Biochemist: The target is protein Syd from Agarivorans: MSSVISQPLSLVFNKFEQHWQSSAYPKVEYDEQWLSPCIIGEPEQQEVSWKPVLREDKGDFSGIERALEITLHPSIKAFYGDYFSETLAVDFQNNRIELVQAWNEQDFEMLLENIIGHVLMQRRLKQKETVFIASTEDEMQVVSIDNDSGEVVLEQLGKGIDRVLAKTLEEFVAKFELCD

The starting design is a 70-residue minibinder: MSEELEEILEEYGDLKENGELEDEEDRFAFYAELIKLILKNSEAAKEVEELIDDDMVEEMMKSYKKFIRR

Backbone model:
């Protein structure tokens, strides 16, 4: 049985918000054709403040699970389905990584499409199936969740899992430090 | 084979015959259509998976690398 707690990102996003309340919320380029529940207030000079937002209706993975004939690990569903957010840079054990998230519902659909592409590549290459969750400074490297074990892994794109970074998503996110 | 997949494959064949799949933009658009079909039609996914070749893998990798790093 996989070990997944409810809303594993809640502690880290609450910590980020506490920091932003004492400094400033992050900014993103405002695009009236690409809105999100994350937006706070009104745009100024083509930028707008934002923060991660817990979804009222959680992300739906049933389509991708049917399409690929798989069951996604609960950690993957929680990581992508609990919140809307922009990309967030964090420090993990003195390494800067950028967490992937969906900005809005249309972006969530694009996310699912890209997960499908990643899994299909892995199937053709006979690799273990993983779902990416963060980028690193290396373009050919990603942080992923192993769909079978729920472990957070460092993956070389096109080559497979390099090593385990954490036994669970909860352990992984607990090691994050604020990035300023 | 689903009717939607047959239509996409006919379009692909027409584009290839006309030399229109030599451009990276047109190949990317075609692969994006296949992925969207997979998401909404589980029976099409098996058929698309059998069509995947090295060129498609390369285009898919470019797409999700760009998505991850946006």
């Amino acid at each position: 049985m996989s070990s997944v707690i409810s809303q594993p990102l809640s502690l880290v996003f609450n910590k980020f918000e506490q920091h932003w309340q004492s400094s400033a919320y992050p900014k993103v380029e405002y695009d009236e054709q690409w809105l999100s529940p994350c937006i706070i207030g009104e745009p100024e000079q083509q930028e707008v403040s934002w923060k991660p937002v817990l979804r009222e209706d959680k992300g739906d993975f049933s389509g991708i699970e049917r399409a690929l004939e798989i069951t996604l690990h609960p950690s993957i569903k929680a990581f992508y389905g609990d919140y809307f957010s922009e990309t967030l840079a964090v420090d993990f054990q003195n390494n800067r990584i950028e967490l992937v998230q969906a900005w809005n519902e249309q972006d969530f659909e694009m996310l699912l499409e890209n997960i499908i592409g990643h899994v299909l590549m892995q199937r053709r290459l006979k690799q273990k199936e993983t779902v990416f969750i963060a980028s690193t400074e290396d373009e050919m490297q990603v942080v992923s969740i192993d769909n079978d074990s729920g472990e957070v892994v460092l993956e070389q794109l096109g080559k497979g899992i390099d090593r385990v970074l954490a036994k669970t998503l909860e352990e992984f996110v607990a090691k994050f430090e604020l990035c300023d | 084979m689903s009717e939607e997949l047959e239509e996409i494959l006919e379009e692909y064949g027409d584009l290839k015959e006309n030399g229109e799949l030599e451009d990276e933009e047109d190949r990317f658009a075609f692969y994006a259509e296949l992925i969207k079909l997979i998401l909404k039609n589980s029976e099409a996914a098996k058929e698309v998976e059998e069509l995947i070749d090295d060129d498609m893998v390369e285009e898919m990798m470019k797409s999700y690398k760009k998505f991850i790093r946006r």

How does it sit?

Structural biologist: All structures and outcomes here are computed, not measured. Binder helices 2, 3 and 4 gather around the target helix bearing E113, I116, L120 and R124. The end of helix 4 also reaches the target's strand residues F132, S135 and V142.

Biochemist: Taking that binder as the parent sequence, what does the mutation I68N do?

Structural biologist: It scores far below the parent. I68, in helix 4, rests against the target's F132, S135 and V142. With asparagine the binder cannot be placed reliably, perhaps because a polar amide suits this largely hydrophobic patch poorly.

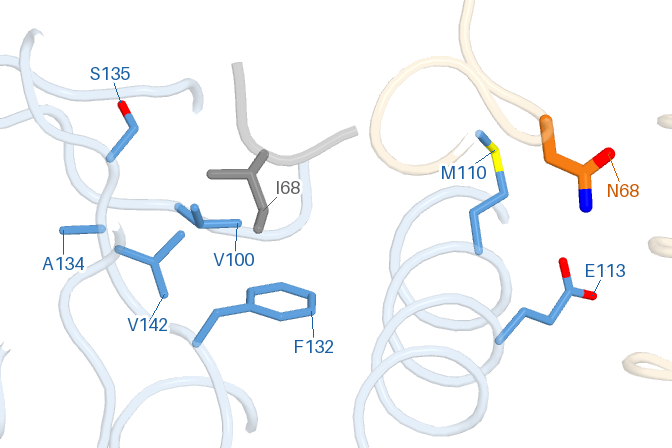
I68N overlaid on the earlier pose, with the old side chain gray, the new one orange and target residues, including F132, S135 and V142, blue. Only one of the repeated predictions is pictured each time, with dashes for its possible hydrogen bonds; some don't hold up in repeat predictions, and the text doesn't count them.

Biochemist: What about I35Y, in helix 2?

Structural biologist: The modelled interface improves, and this becomes the parent sequence. Tyrosine keeps isoleucine's contacts with the target's E113 and I116 and adds G117, where the lack of a side chain plausibly leaves room for a ring. The gain comes despite lost hydrogen bonds to target N114.

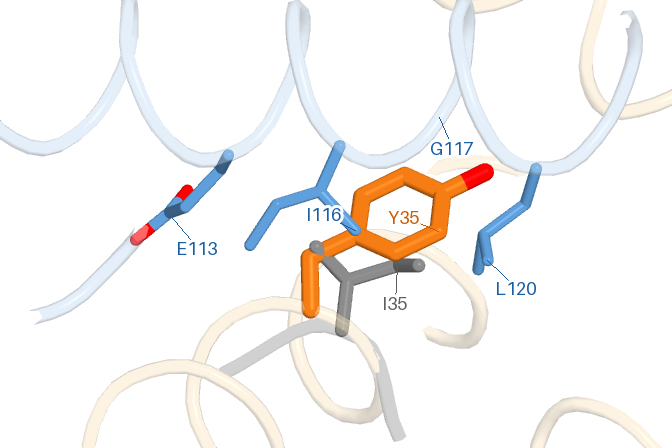
I35Y beside target E113, I116 and G117.

Biochemist: And Y35F?

Structural biologist: It is less likely to bind, by the model. Phenylalanine keeps those contacts and adds target L120, but binder K46 loses its salt bridge to target E69. The hydroxyl seems useful, though no contact shows why.

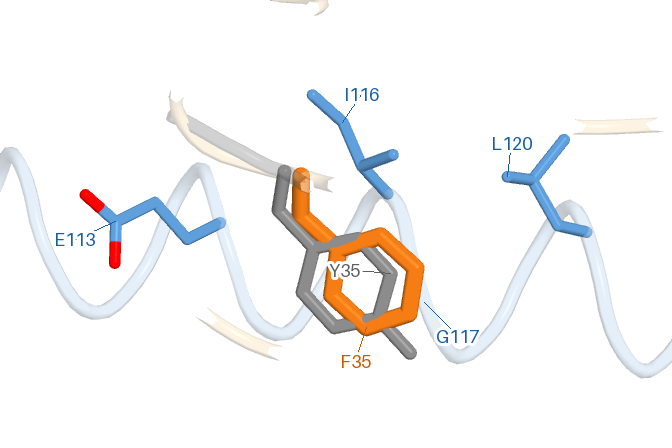
Y35F with target E113, I116, G117 and L120.

Biochemist: How does I68S fare?

Structural biologist: The modelled interface deteriorates sharply. Serine gives up the target's F132, S135 and V142 and only grazes T87. It is probably too small and polar to replace isoleucine.

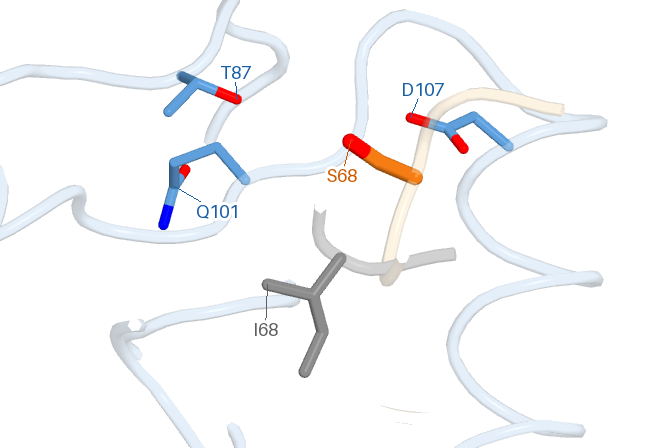
I68S near target T87, Q101 and D107, with the old binder overlaid on the new pose.

Biochemist: And I68V?

Structural biologist: It also scores far below the parent. Valine retains target F132 but loses S135 and V142. It is just one carbon smaller than isoleucine, so reach appears to matter alongside hydrophobicity.

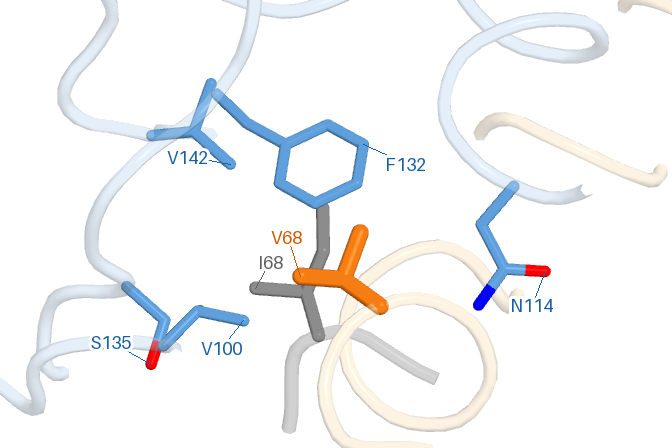
I68V with target F132, S135 and V142.

Biochemist: What happens with R70Y, at the binder's tip?

Structural biologist: This round scores below the parent. Arginine forms a salt bridge with target D107 and a hydrogen bond to the backbone of Q101. Tyrosine merely brushes the target's M110 and N114, suggesting that the positive charge helps secure this end.

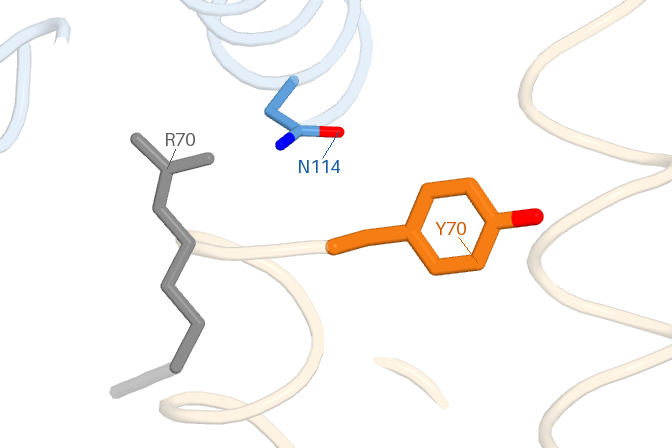
R70Y near target N114, with the old binder overlaid on the new pose.

Biochemist: And M61Q, in helix 4?

Structural biologist: It scores about level, so the parent stays. Methionine touches target L157, whereas glutamine touches M121. A flexible polar side chain of similar size seems tolerable here.

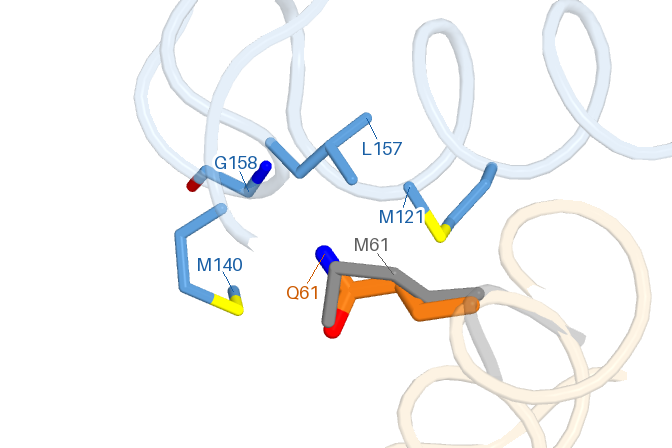
M61Q beside target M121 and L157.

Biochemist: What does I38W do in helix 2?

Structural biologist: The design becomes much less likely to bind, by the model. Isoleucine touches target I116, and tryptophan adds A67, L68 and L120. However, binder Y35 loses target I116 and G117, and binder K36 loses target E113. The bulky ring may dislodge its neighbours.

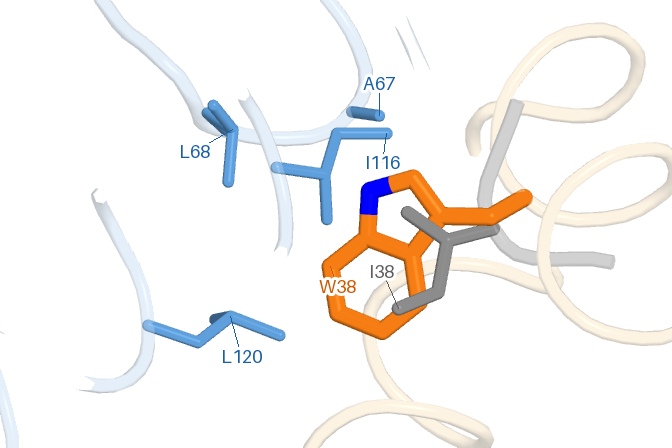
I38W among target A67, L68, I116 and L120.

Biochemist: How about I52D, in the loop before helix 4?

Structural biologist: It scores far below the parent. Isoleucine lies against the target's L120 and R124, with a backbone hydrogen bond to R124. Aspartate yields no dependable pose. Despite the arginine's charge, this spot probably needs a nonpolar partner for the leucine and the arginine's hydrocarbon stem.

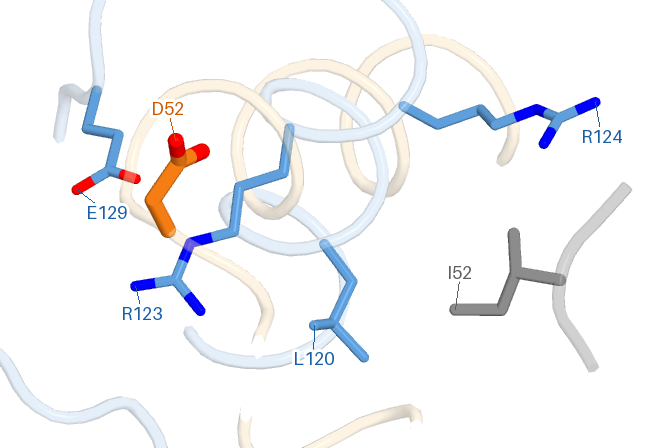
I52D overlaid on the earlier pose, near target L120, R123 and R124.

Biochemist: And L39V, in helix 2?

Structural biologist: The modelled interface deteriorates greatly. Leucine spans two target helices, meeting I64 on one and L112, E113 and I116 on the other. Valine meets only target G63, and is presumably too short to bridge them.

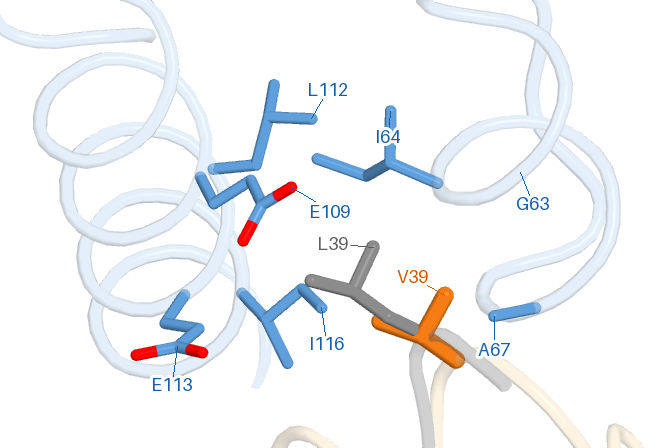
L39V with target G63, I64, L112 and I116.

Biochemist: What comes of M60P?

Structural biologist: It is far less likely to bind, by the model. Methionine covers the target's G117 and L120, while proline makes no lasting contact and the binder shifts. Lacking a backbone amide hydrogen, proline may also distort helix 4.

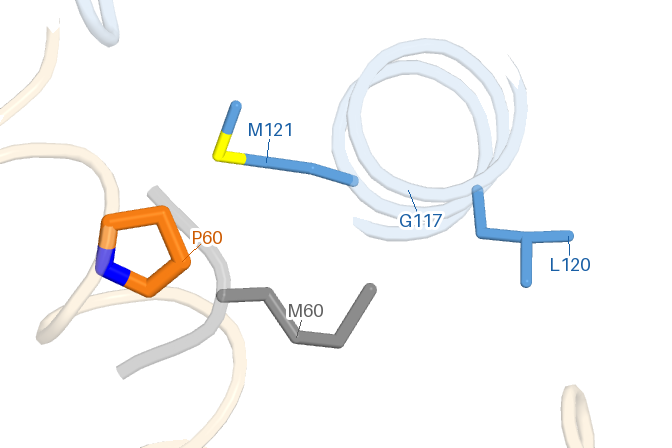
M60P near target G117, L120 and M121.

Biochemist: And M61F next door?

Structural biologist: That scores below the parent. Phenylalanine keeps target L157 and adds M121, L125 and G158, while binder Y64 loses target G117 and gains a hydrogen bond to H118. These contacts do not readily explain the drop.

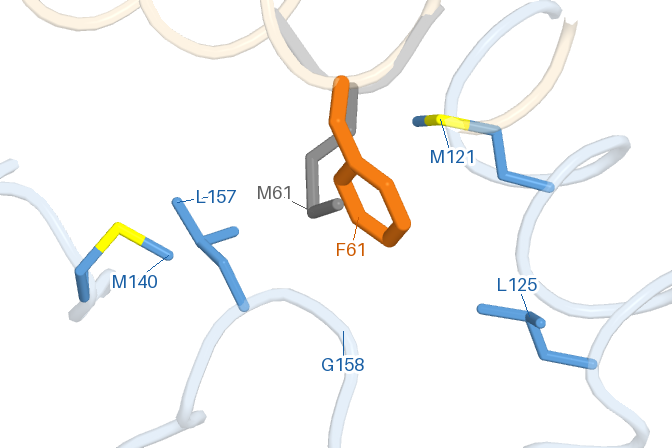
M61F among target M121, L125, L157 and G158.

Biochemist: What about I52L?

Structural biologist: It scores far above the parent and becomes the new parent sequence, retaining Y35. Leucine keeps the same contacts with target L120 and R124, including the backbone hydrogen bond. Elsewhere, binder F28 gains target M110, and binder K36 forms a salt bridge with target E113. Leucine's different branching may let the whole binder settle better, though the local contacts do not explain so large a gain.

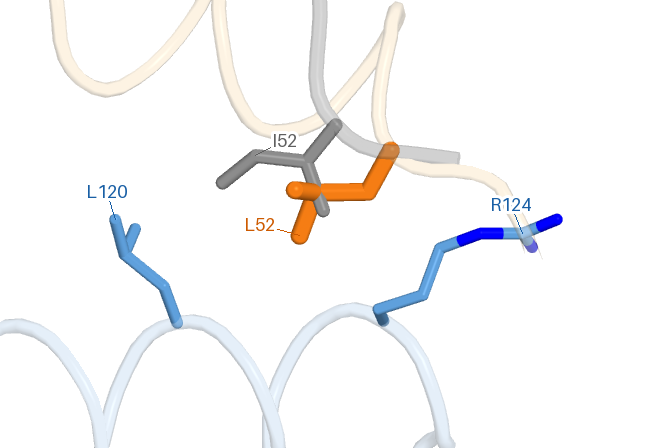
I52L beside target L120 and R124.

Biochemist: How does K65I, in helix 4, compare?

Structural biologist: The modelled interface deteriorates badly. Isoleucine keeps lysine's contact with target L157 and adds M140, but the binder's new F28 contact and K36 salt bridge disappear. A side chain branched near the backbone may alter how the helix sits.

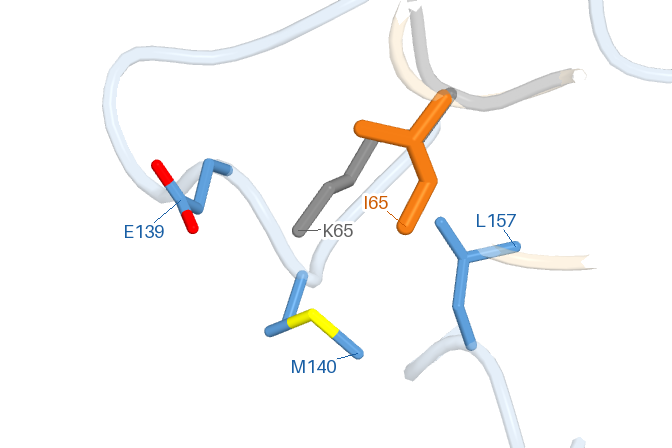
K65I with target E139, M140 and L157.

Biochemist: And E49I, in helix 3?

Structural biologist: This round scores far below the parent. Glutamate touches target L120 and forms a salt bridge with R123. Isoleucine loses that bridge and meets the target's L120, M121 and R124, while binder L52 loses L120. Both the missing charge and competition for space could contribute.

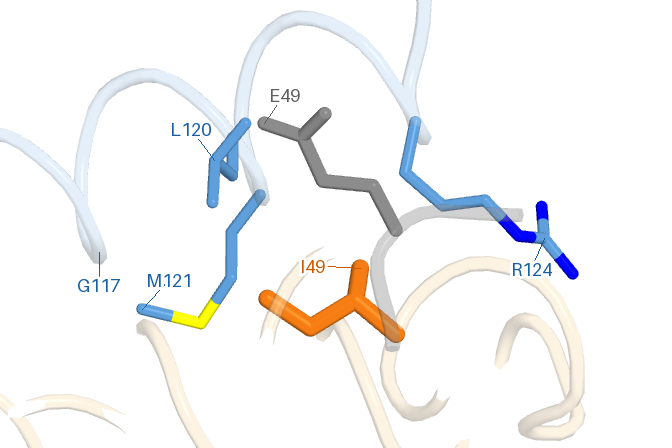
E49I near target L120, M121 and R124, with the old binder overlaid on the new pose.

Biochemist: What does Y35E do?

Structural biologist: By the model, it makes binding less likely. Glutamate keeps the target's E113 and I116 but loses N114 and G117. It probably covers less of the helix than the ring does, and may be repelled by E113.

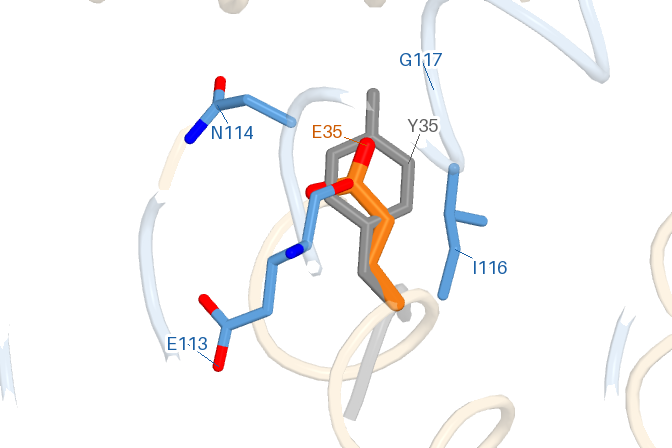
Y35E with target E113, N114, I116 and G117.

Biochemist: Which design comes out best overall?

Structural biologist: I35Y+I52L, which scores far above the start and has a confidently predicted interface: MSEELEEILEEYGDLKENGELEDEEDRFAFYAELYKLILKNSEAAKEVEELLDDDMVEEMMKSYKKFIRR

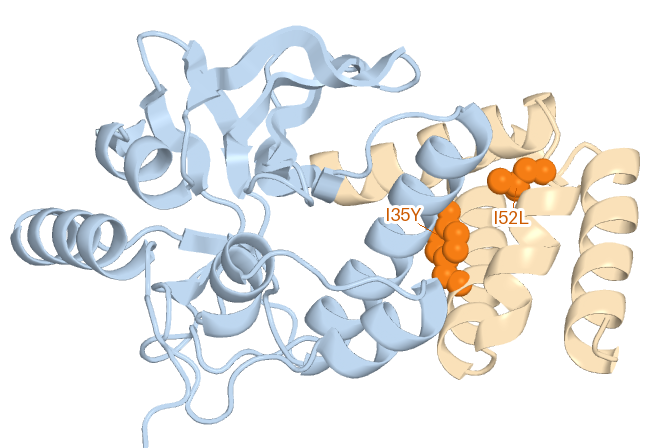
The final complex, with the target pale blue, the binder pale orange and the I35Y+I52L side chains as orange spheres.

Biochemist: So what does this target want from a binder?

Structural biologist: The predictions favor closely fitted, largely nonpolar side chains along the target helix. That means tyrosine at binder position 35 over target G117, leucine at 39 between I64 and I116, leucine at 52 against L120 and R124, and methionine rather than proline at 60. The target's F132 patch prefers isoleucine at 68, where even valine falls well short.

They also favor charge pairs around that core: binder E49 with target R123, and binder R70 with target D107. Position 61 accepts glutamine about as well as methionine, but phenylalanine less well.

For predicted binding, avoid shortening 39 or 68, placing acids at 35 or 52, or putting tryptophan at 38 or isoleucine at 65. A side chain that touches more of the target can still cost contacts elsewhere, so judge each mutation across the whole interface.